The starting design is a 63-residue helical minibinder that lies across a helical face of its target, a hemerythrin-like domain-containing protein from a Rhodospirillaceae bacterium.

Target sequence: MDWRKEYSVGVDQFDIDHKTIFDMISRLEAASTNLSSPELQEELFETLMEYTDDHFEREEQFMREVGYAGLVEHHGLHAEVDEELHRLYRKFRDGDEGIARDVVEFLREWWFVHILQVDMAYNPTK

Starting design: MRLSEAERRRKEEEKPRLLEEYVEALRREDMRAARRIEKEYRAVEPDGSGAFFREAAEELRRQ

The predicted pose of the binder on its target:
């Protein structure tokens, strides 16, 4: 998935975060497609979850600092995707088939919608 | 590994407390506390659905 200029939320750090997340999703897809070891796929999955969690924390801190009125609702969306990611991770750890592909599909759709429809709202200069 | 009866009961008693603390963290916009409580809830209910978050939203509306 290629990052586009329209995905910019006007905050350089978050644009970098979003690009990095798209790259991590692509790495997990490639590892799954290439039948890379379960250990490598697990490491990529864990790194993606950790980076996503750190990014959400930075974003919510920014939203609080600028007084964004939608902070709590926006957090709710972050919490829901985080819960789904952990559910999928547990199924992956249990050895369920196709989980990496499910995660890739889910997150690509989720991030497109989230950035374009939700993240654009919190930057007062946009 | 199977949870003891006492451990299972203790986890069920934690859920209402965690929900109350989570809603309170959201009301004061303490997002770090909210995120910590989410992690605590996941330890109690690792196979959770979105029910916790839906209940939190309902409680926020009630005051």
């Amino acid at each position: 998935m290629d990052w586009r200029k329209e995905y910019s939320v006007g905050v350089d750090q978050f644009d970098i975060d979003h690009k990095t997340i798209f790259d991590m999703i692509s790495r997990l897809e490639a590892a799954s497609t290439n039948l890379s070891s379960p250990e490598l796929q697990e490491e990529l999955f864990e790194t993606l979850m950790e980076y996503t969690d750190d990014h959400f924390e930075r974003e919510e801190q920014f939203m609080r600092e600028v007084g964004y009125a939608g902070l709590v609702e926006h957090h709710g969306l972050h919490a829901e995707v985080d819960e789904e990611l952990h559910r999928l991770y547990r199924k992956f750890r249990d050895g369920d088939e196709g989980i990496a592909r499910d995660v890739v599909e889910f997150l690509r759709e989720w991030w497109f919608v989230h950035i374009l429809q939700v993240d654009m709202a919190y930057n007062p200069t946009k | 590994m199977r949870l003891s009866e006492a451990e299972r009961r203790r986890k069920e008693e934690e859920k209402p407390r965690l929900l109350e603390e989570y809603v309170e963290a959201l009301r004061r916009e303490d997002m770090r506390a909210a995120r910590r409580i989410e992690k605590e809830y996941r330890a109690v209910e690792p196979d959770g659905s979105g029910a916790f978050f839906r209940e939190a939203a309902e409680e926020l509306r009630r005051q």

The binder's second helix supplies much of the contact. Its R32, R35, K39 and R42 form salt bridges with the target's E57, D53 and D82, while its Y22, M31 and E38 gather around the target's H75. The following loop reaches the target's R90, and the third helix rests by the target's A79 and E83.

Every structure here, and every gain, loss or tie in binding, is computed rather than measured. Each mutant is made from the current lead, the best design so far, and compared with it. Residues belong to the binder unless marked as the target's.

Q: Up, down or flat: predicted binding after M to L at position 31 and R to K at position 42?

A: Far down. M31 lay against the target's L71 and H75, and R42 paired with the target's D82. Both substitutions are conservative, yet the mutant finds no reliable placement, so its contacts cannot show which is responsible.

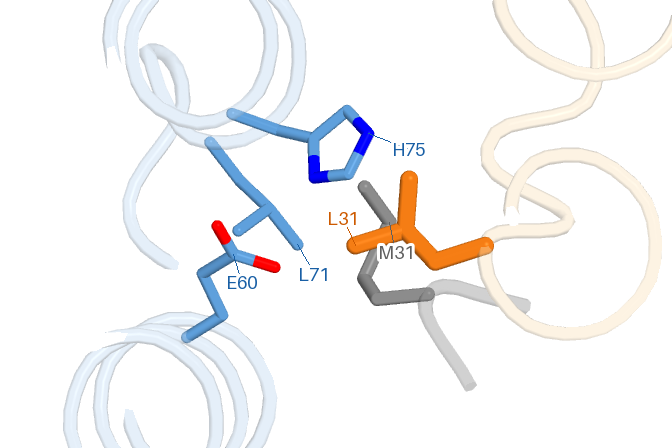
M to L at position 31 near the target's E60, L71 and H75, with the old side chain gray, the new one orange and target residues blue. The close-ups each come from a single predicted structure, whose polar contacts are dashed; the discussion ignores those that don't recur across predictions.

Q: For tighter predicted binding, is a mutant with M to Y at position 31 and S to Y at position 49 worth synthesizing?

A: No, it is predicted to bind far worse. Bulky rings replace flexible M31 and small S49, whose backbone bonded to the target's E83. Crowding is plausible, but the model gives no trustworthy arrangement to inspect.

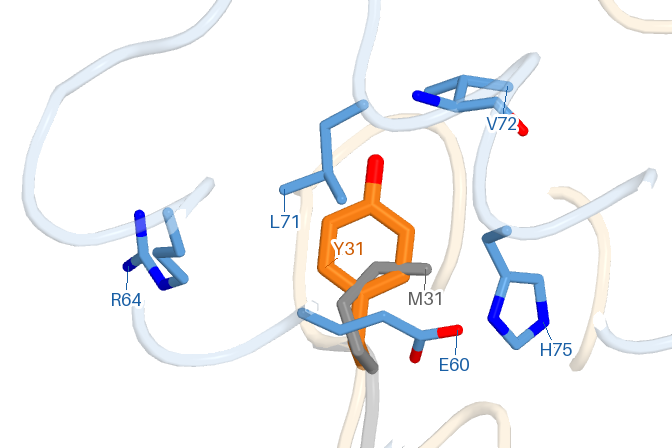
M to Y at position 31, with the target's R64, L71, V72 and H75.

Q: How should R to S at position 42 with P to W at position 46 rank against the current lead?

A: Below it in predicted binding. Short S42 gives up the target's D82 and H86. In the loop, W46 picks up that histidine, but D47 loses its salt bridge to the target's R90 and sits near the target's like-charged E83. The new packing apparently cannot repay the lost charge pairs.

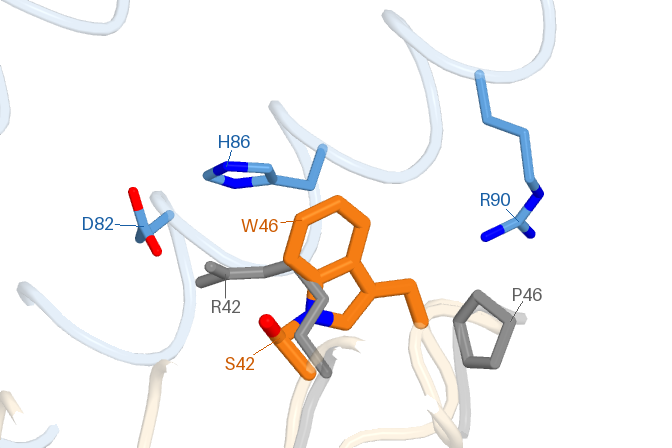
R to S at position 42 and P to W at position 46, with the target's D82, H86 and R90.

Q: True or false: with M to Q at position 1 and G to A at position 50, the mutant is predicted to bind about as well as the current lead?

A: True, as modelled. Position 1 has no lasting target contact either way, and A50 only grazes the target's E83, as glycine did. S49 gains some packing there, to no evident effect.

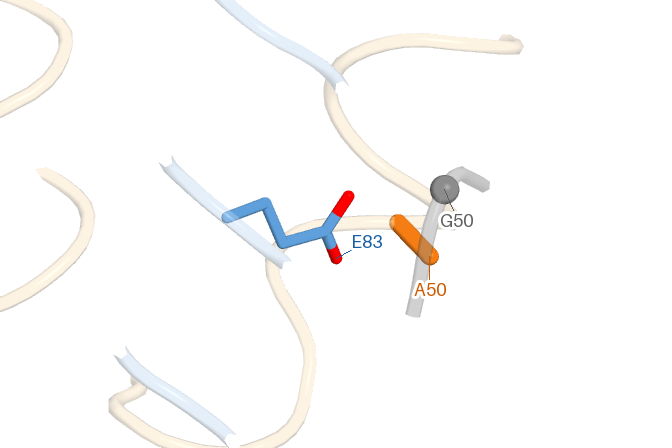
G to A at position 50, beside the target's E83.

Q: What do R to Y at position 42 and G to V at position 50 do to the interaction?

A: They are predicted to tighten it, and this mutant becomes the current lead. Y42 keeps contact with the target's H86 and trades the salt bridge for a hydrogen bond to the target's R90. In the third helix, V50 packs against the target's E80 and E83 and bonds to the latter through its backbone, plausibly filling space that glycine left empty. R35 also gains the target's F56 and E60, and F53 shifts toward the target's V72. Neither mutation can be credited alone.

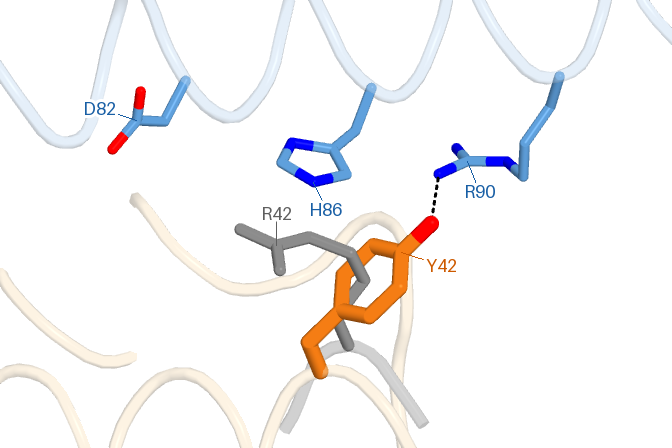
R to Y at position 42, with the target's D82, H86 and R90.

Q: Up, down or flat: predicted binding after R to E at position 28 and K to L at position 39?

A: Sharply down. E28 gains a backbone hydrogen bond to the target's R64, but E29 stops packing there, and uncharged L39 cannot keep lysine's salt bridge to the target's D53. Both mutations make the binder less positive, which probably suits this acidic face poorly.

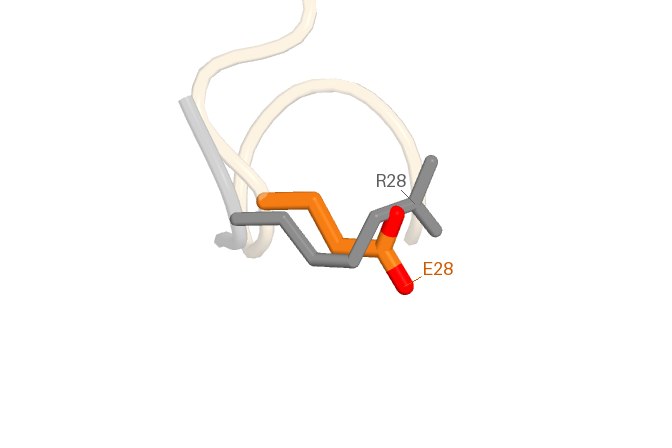
R to E at position 28, with no target residue close enough to be drawn.

Q: Is it worth making a mutant with R to L at position 35, Y to S at position 42 and P to W at position 46?

A: No, its expected binding is much weaker, and it has no dependable binding position. Leucine cannot reproduce R35's salt bridges to the target's D53 and E60, and serine lacks Y42's reach. Either loss could contribute, as could the bulky W46.

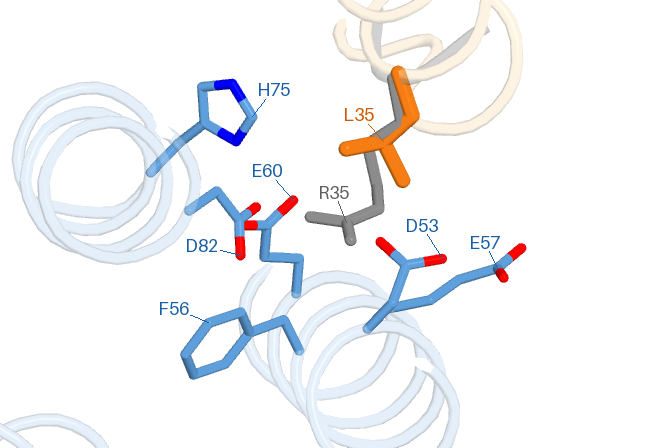
R to L at position 35, with the mutant laid onto the earlier pose near the target's D53, F56, E57 and E60.

Q: Where does R to H at position 32 with V to H at position 50 rank?

A: Far below the current lead in predicted binding. Shorter, mostly neutral H32 loses the salt bridge to the target's E57. H50 hydrogen-bonds to the target's E84 but gives up valine's packing. The binder shifts, and K39 parts from the target's D53, so the new polar contacts seem a poor exchange.

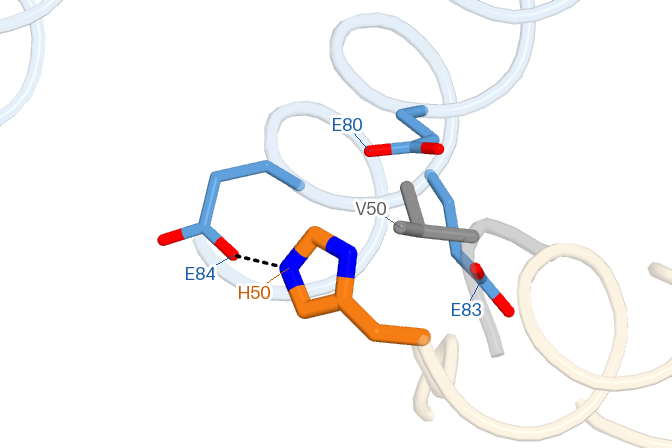
V to H at position 50, with the old binder laid onto the new pose by the target's E80, E83 and E84.

Q: True or false: D to E at position 47 with V to I at position 50 leaves predicted binding about equal?

A: False; computed binding is weaker. Each side chain grows by one carbon. E47 loses the salt bridge to the target's R90, and I50 packs against the target's A79 in place of E80. R35 also loses a hydrogen bond to the target's backbone at D53. Small changes in length may upset the fit here.

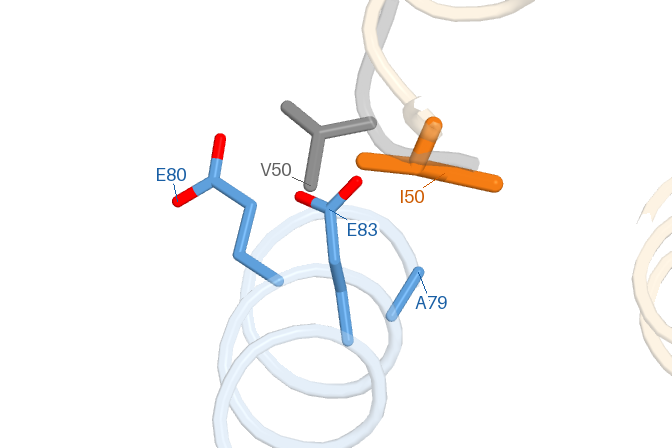
V to I at position 50, with the target's A79, E80 and E83.

Q: What do L to R at position 26, R to Y at position 32 and E to L at position 38 do to the interaction?

A: They loosen it greatly in the prediction, leaving no convincing placement. L26 only brushed the target's V72, but R32 paired with the target's E57 and E38 hydrogen-bonded to the target's H75. Tyrosine lacks the charge and leucine the polarity for those roles, though the three effects cannot be separated.

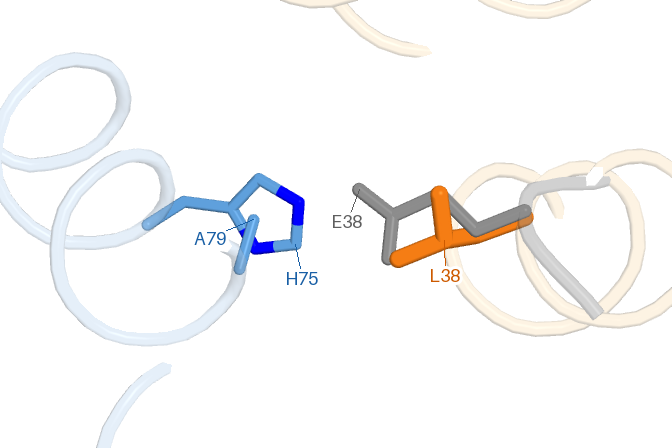
E to L at position 38, with the mutant laid onto the earlier pose near the target's H75 and A79.

Q: Up, down or flat: predicted binding after G to I at position 48 and R to N at position 54?

A: Down. In the loop, I48 makes no more of the target's E83 than glycine did. Neutral N54 drops the third helix's salt bridge to the target's E80, a likely cost that a new hydrogen bond from S49 does not offset.

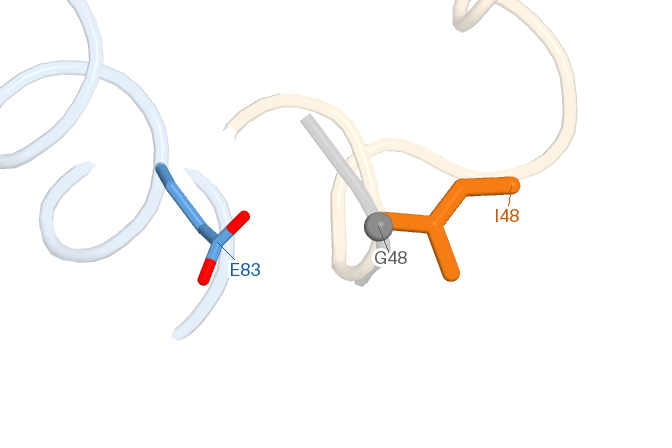
G to I at position 48, beside the target's E83.

Q: Is a mutant with Y to R at position 42, E to D at position 45 and F to Y at position 53 worth synthesizing?

A: No, it is predicted to bind worse. R42 gains salt bridges to the target's D82 and E83, and position 45 stays out of contact. However, Y53 leaves phenylalanine's place against the target's V72, H75 and G76 for the target's A79, and V50 loses packing and its backbone bond. Unseating the third helix may outweigh the added charge pairs.

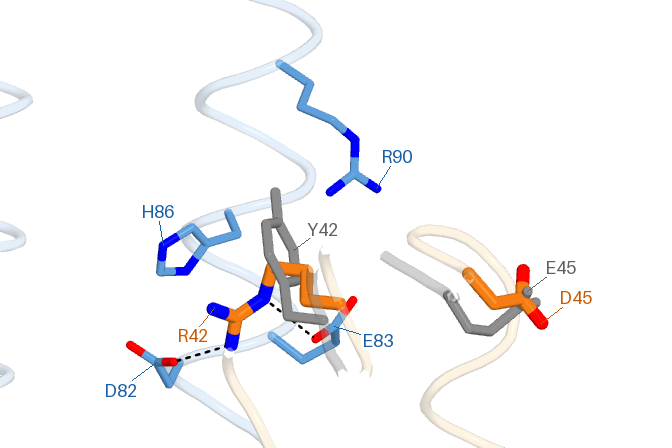
Y to R at position 42 and E to D at position 45, with the target's D82, E83, H86 and R90.

Q: How should R to P at position 2 with S to T at position 49 be ranked?

A: Above the current lead in predicted binding, so both mutations carry forward. T49 keeps the backbone hydrogen bond to the target's E83 and adds a second, although Y22 loses its bond to the target's H75. Threonine's small hydroxyl-bearing side chain suits a carboxylate partner, but an indirect effect of P2, away from the interface, remains possible.

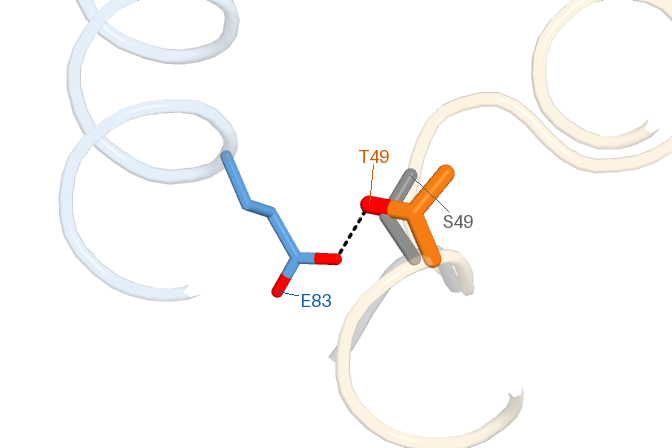
S to T at position 49, beside the target's E83.

Q: True or false: Y to R at position 42, V to L at position 44 and A to L at position 57 leave predicted binding about equal?

A: False; the mutant is predicted to bind better and becomes the current lead. R42 retains only the packing against the target's H86, L44 makes no lasting contact, and L57 just grazes the target's V72. These contacts do little to explain the gain. The leucines may settle the helices, since Y22 regains the target's H75 and R35 adds a salt bridge to the target's D82.

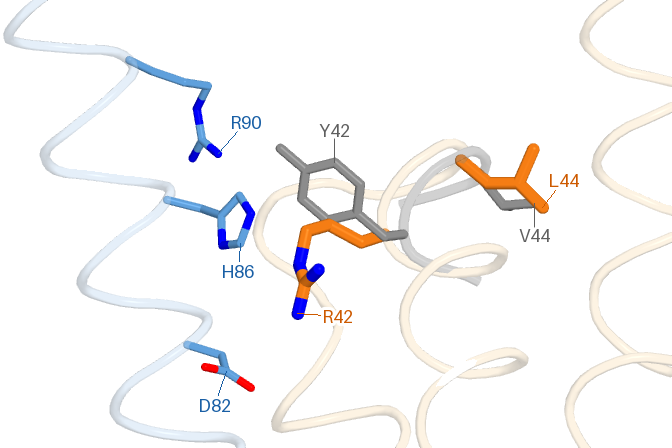
Y to R at position 42 and V to L at position 44, with the target's D82, H86 and R90.

Q: What do R to E at position 35, K to R at position 39 and F to I at position 53 do to the interaction?

A: They are predicted to loosen it severely. R35 bridged the target's D53, E60 and D82, whereas E35 puts a negative charge beside the target's E60. R39 misses lysine's salt bridge, and I53 leaves the phenylalanine site. Charge reversal is a likely culprit, though not an isolated one.

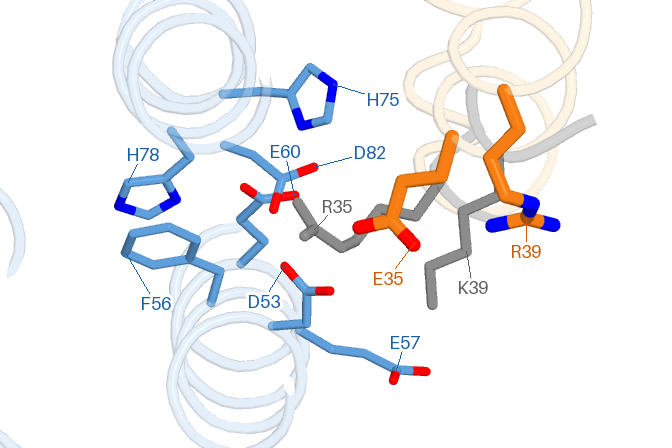
R to E at position 35 and K to R at position 39, with the target's D53, E57, E60 and D82.

Q: Up, down or flat: predicted binding after E to K at position 29, E to R at position 38 and R to Y at position 54?

A: Far down. These positions held the target's R64, H75 and E80, respectively. The binder now docks elsewhere, with R38 bridging the target's E43, E46 and E50. Extra positive charge may favor a competing acidic patch.

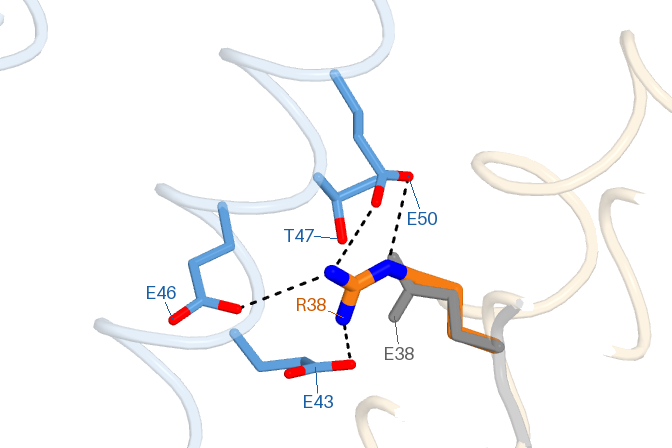
E to R at position 38, with the old binder laid onto the new pose by the target's E43, E46 and E50.

Q: Is it worth making a mutant with R to F at position 28, R to K at position 35 and D to E at position 47?

A: No, weaker binding is expected. Position 28 stays marginal, and this time E47 keeps the salt bridge to the target's R90. K35 holds only the target's D53, which suggests that arginine's broad guanidinium group serves several acids better than lysine's single amine.

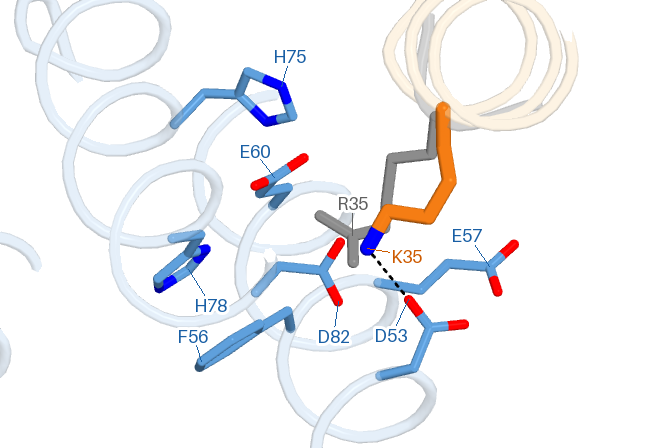
R to K at position 35, with the target's D53, E57, E60 and D82.

Q: Where does Y to R at position 22 with D to S at position 47 rank?

A: Far below the current lead in predicted binding. R22 still hydrogen-bonds to the target's H75, but S47 loses the salt bridge to the target's R90 and offers little in return. That may not explain so large a drop; losing tyrosine's ring could also matter.

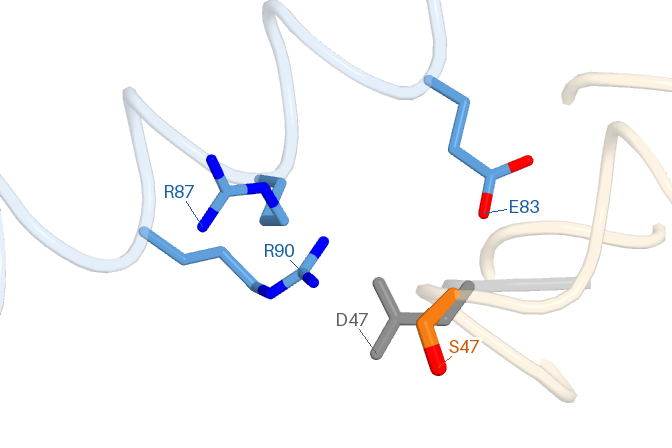
D to S at position 47, with the target's E83, R87 and R90.

Q: True or false: L to I at position 26 with D to F at position 47 leaves predicted binding about equal?

A: True, as computed, so the current lead stays. I26 packs against the target's V72, and F47 lies against the target's H86, R87 and R90. This added packing appears to compensate for the missing salt bridge.

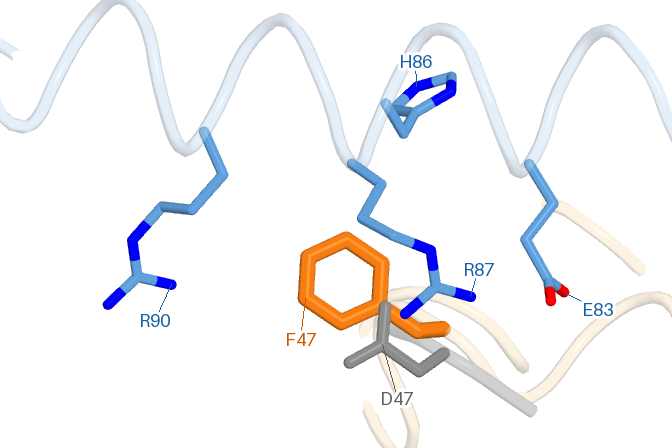
D to F at position 47, with the target's H86, R87 and R90.

The best design overall carries R to P at position 2, V to L at position 44, S to T at position 49, G to V at position 50 and A to L at position 57, with position 42 back to arginine. Its interface is modelled with confidence, and it is predicted to bind far better than the start.

Final design: MPLSEAERRRKEEEKPRLLEEYVEALRREDMRAARRIEKEYRALEPDGTVAFFREALEELRRQ

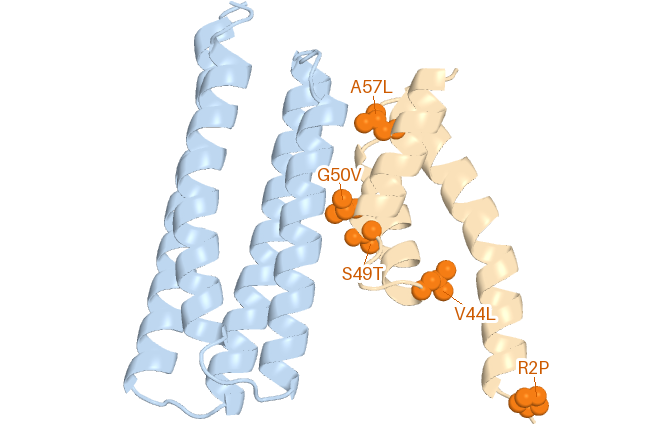
The whole final complex, with the target pale blue, the binder pale orange and side chains that differ from the start as orange spheres.

Because the mutations came in groups, the preferences at individual positions are inferences. The predictions favor positive side chains facing the target's acids: R35 among the target's D53, E60 and D82, supported by R32, K39 and R54 at the target's E57, D53 and E80. Around the target's H75, they favor hydrogen bonds from Y22 and E38 and packing from flexible M31 and aromatic F53, with E29 nearby at the target's R64.

At the target's E83, the predictions favor a small hydroxyl-bearing residue at position 49 and compact valine at position 50. Position 42 accepts arginine or tyrosine against the target's H86, and position 47 can meet the target's R90 with aspartate's charge or, apparently, phenylalanine's packing. The predictions discourage removing or reversing the established charges, even swapping arginine for lysine at position 35, replacing M31 or F53, and enlarging position 50 beyond valine.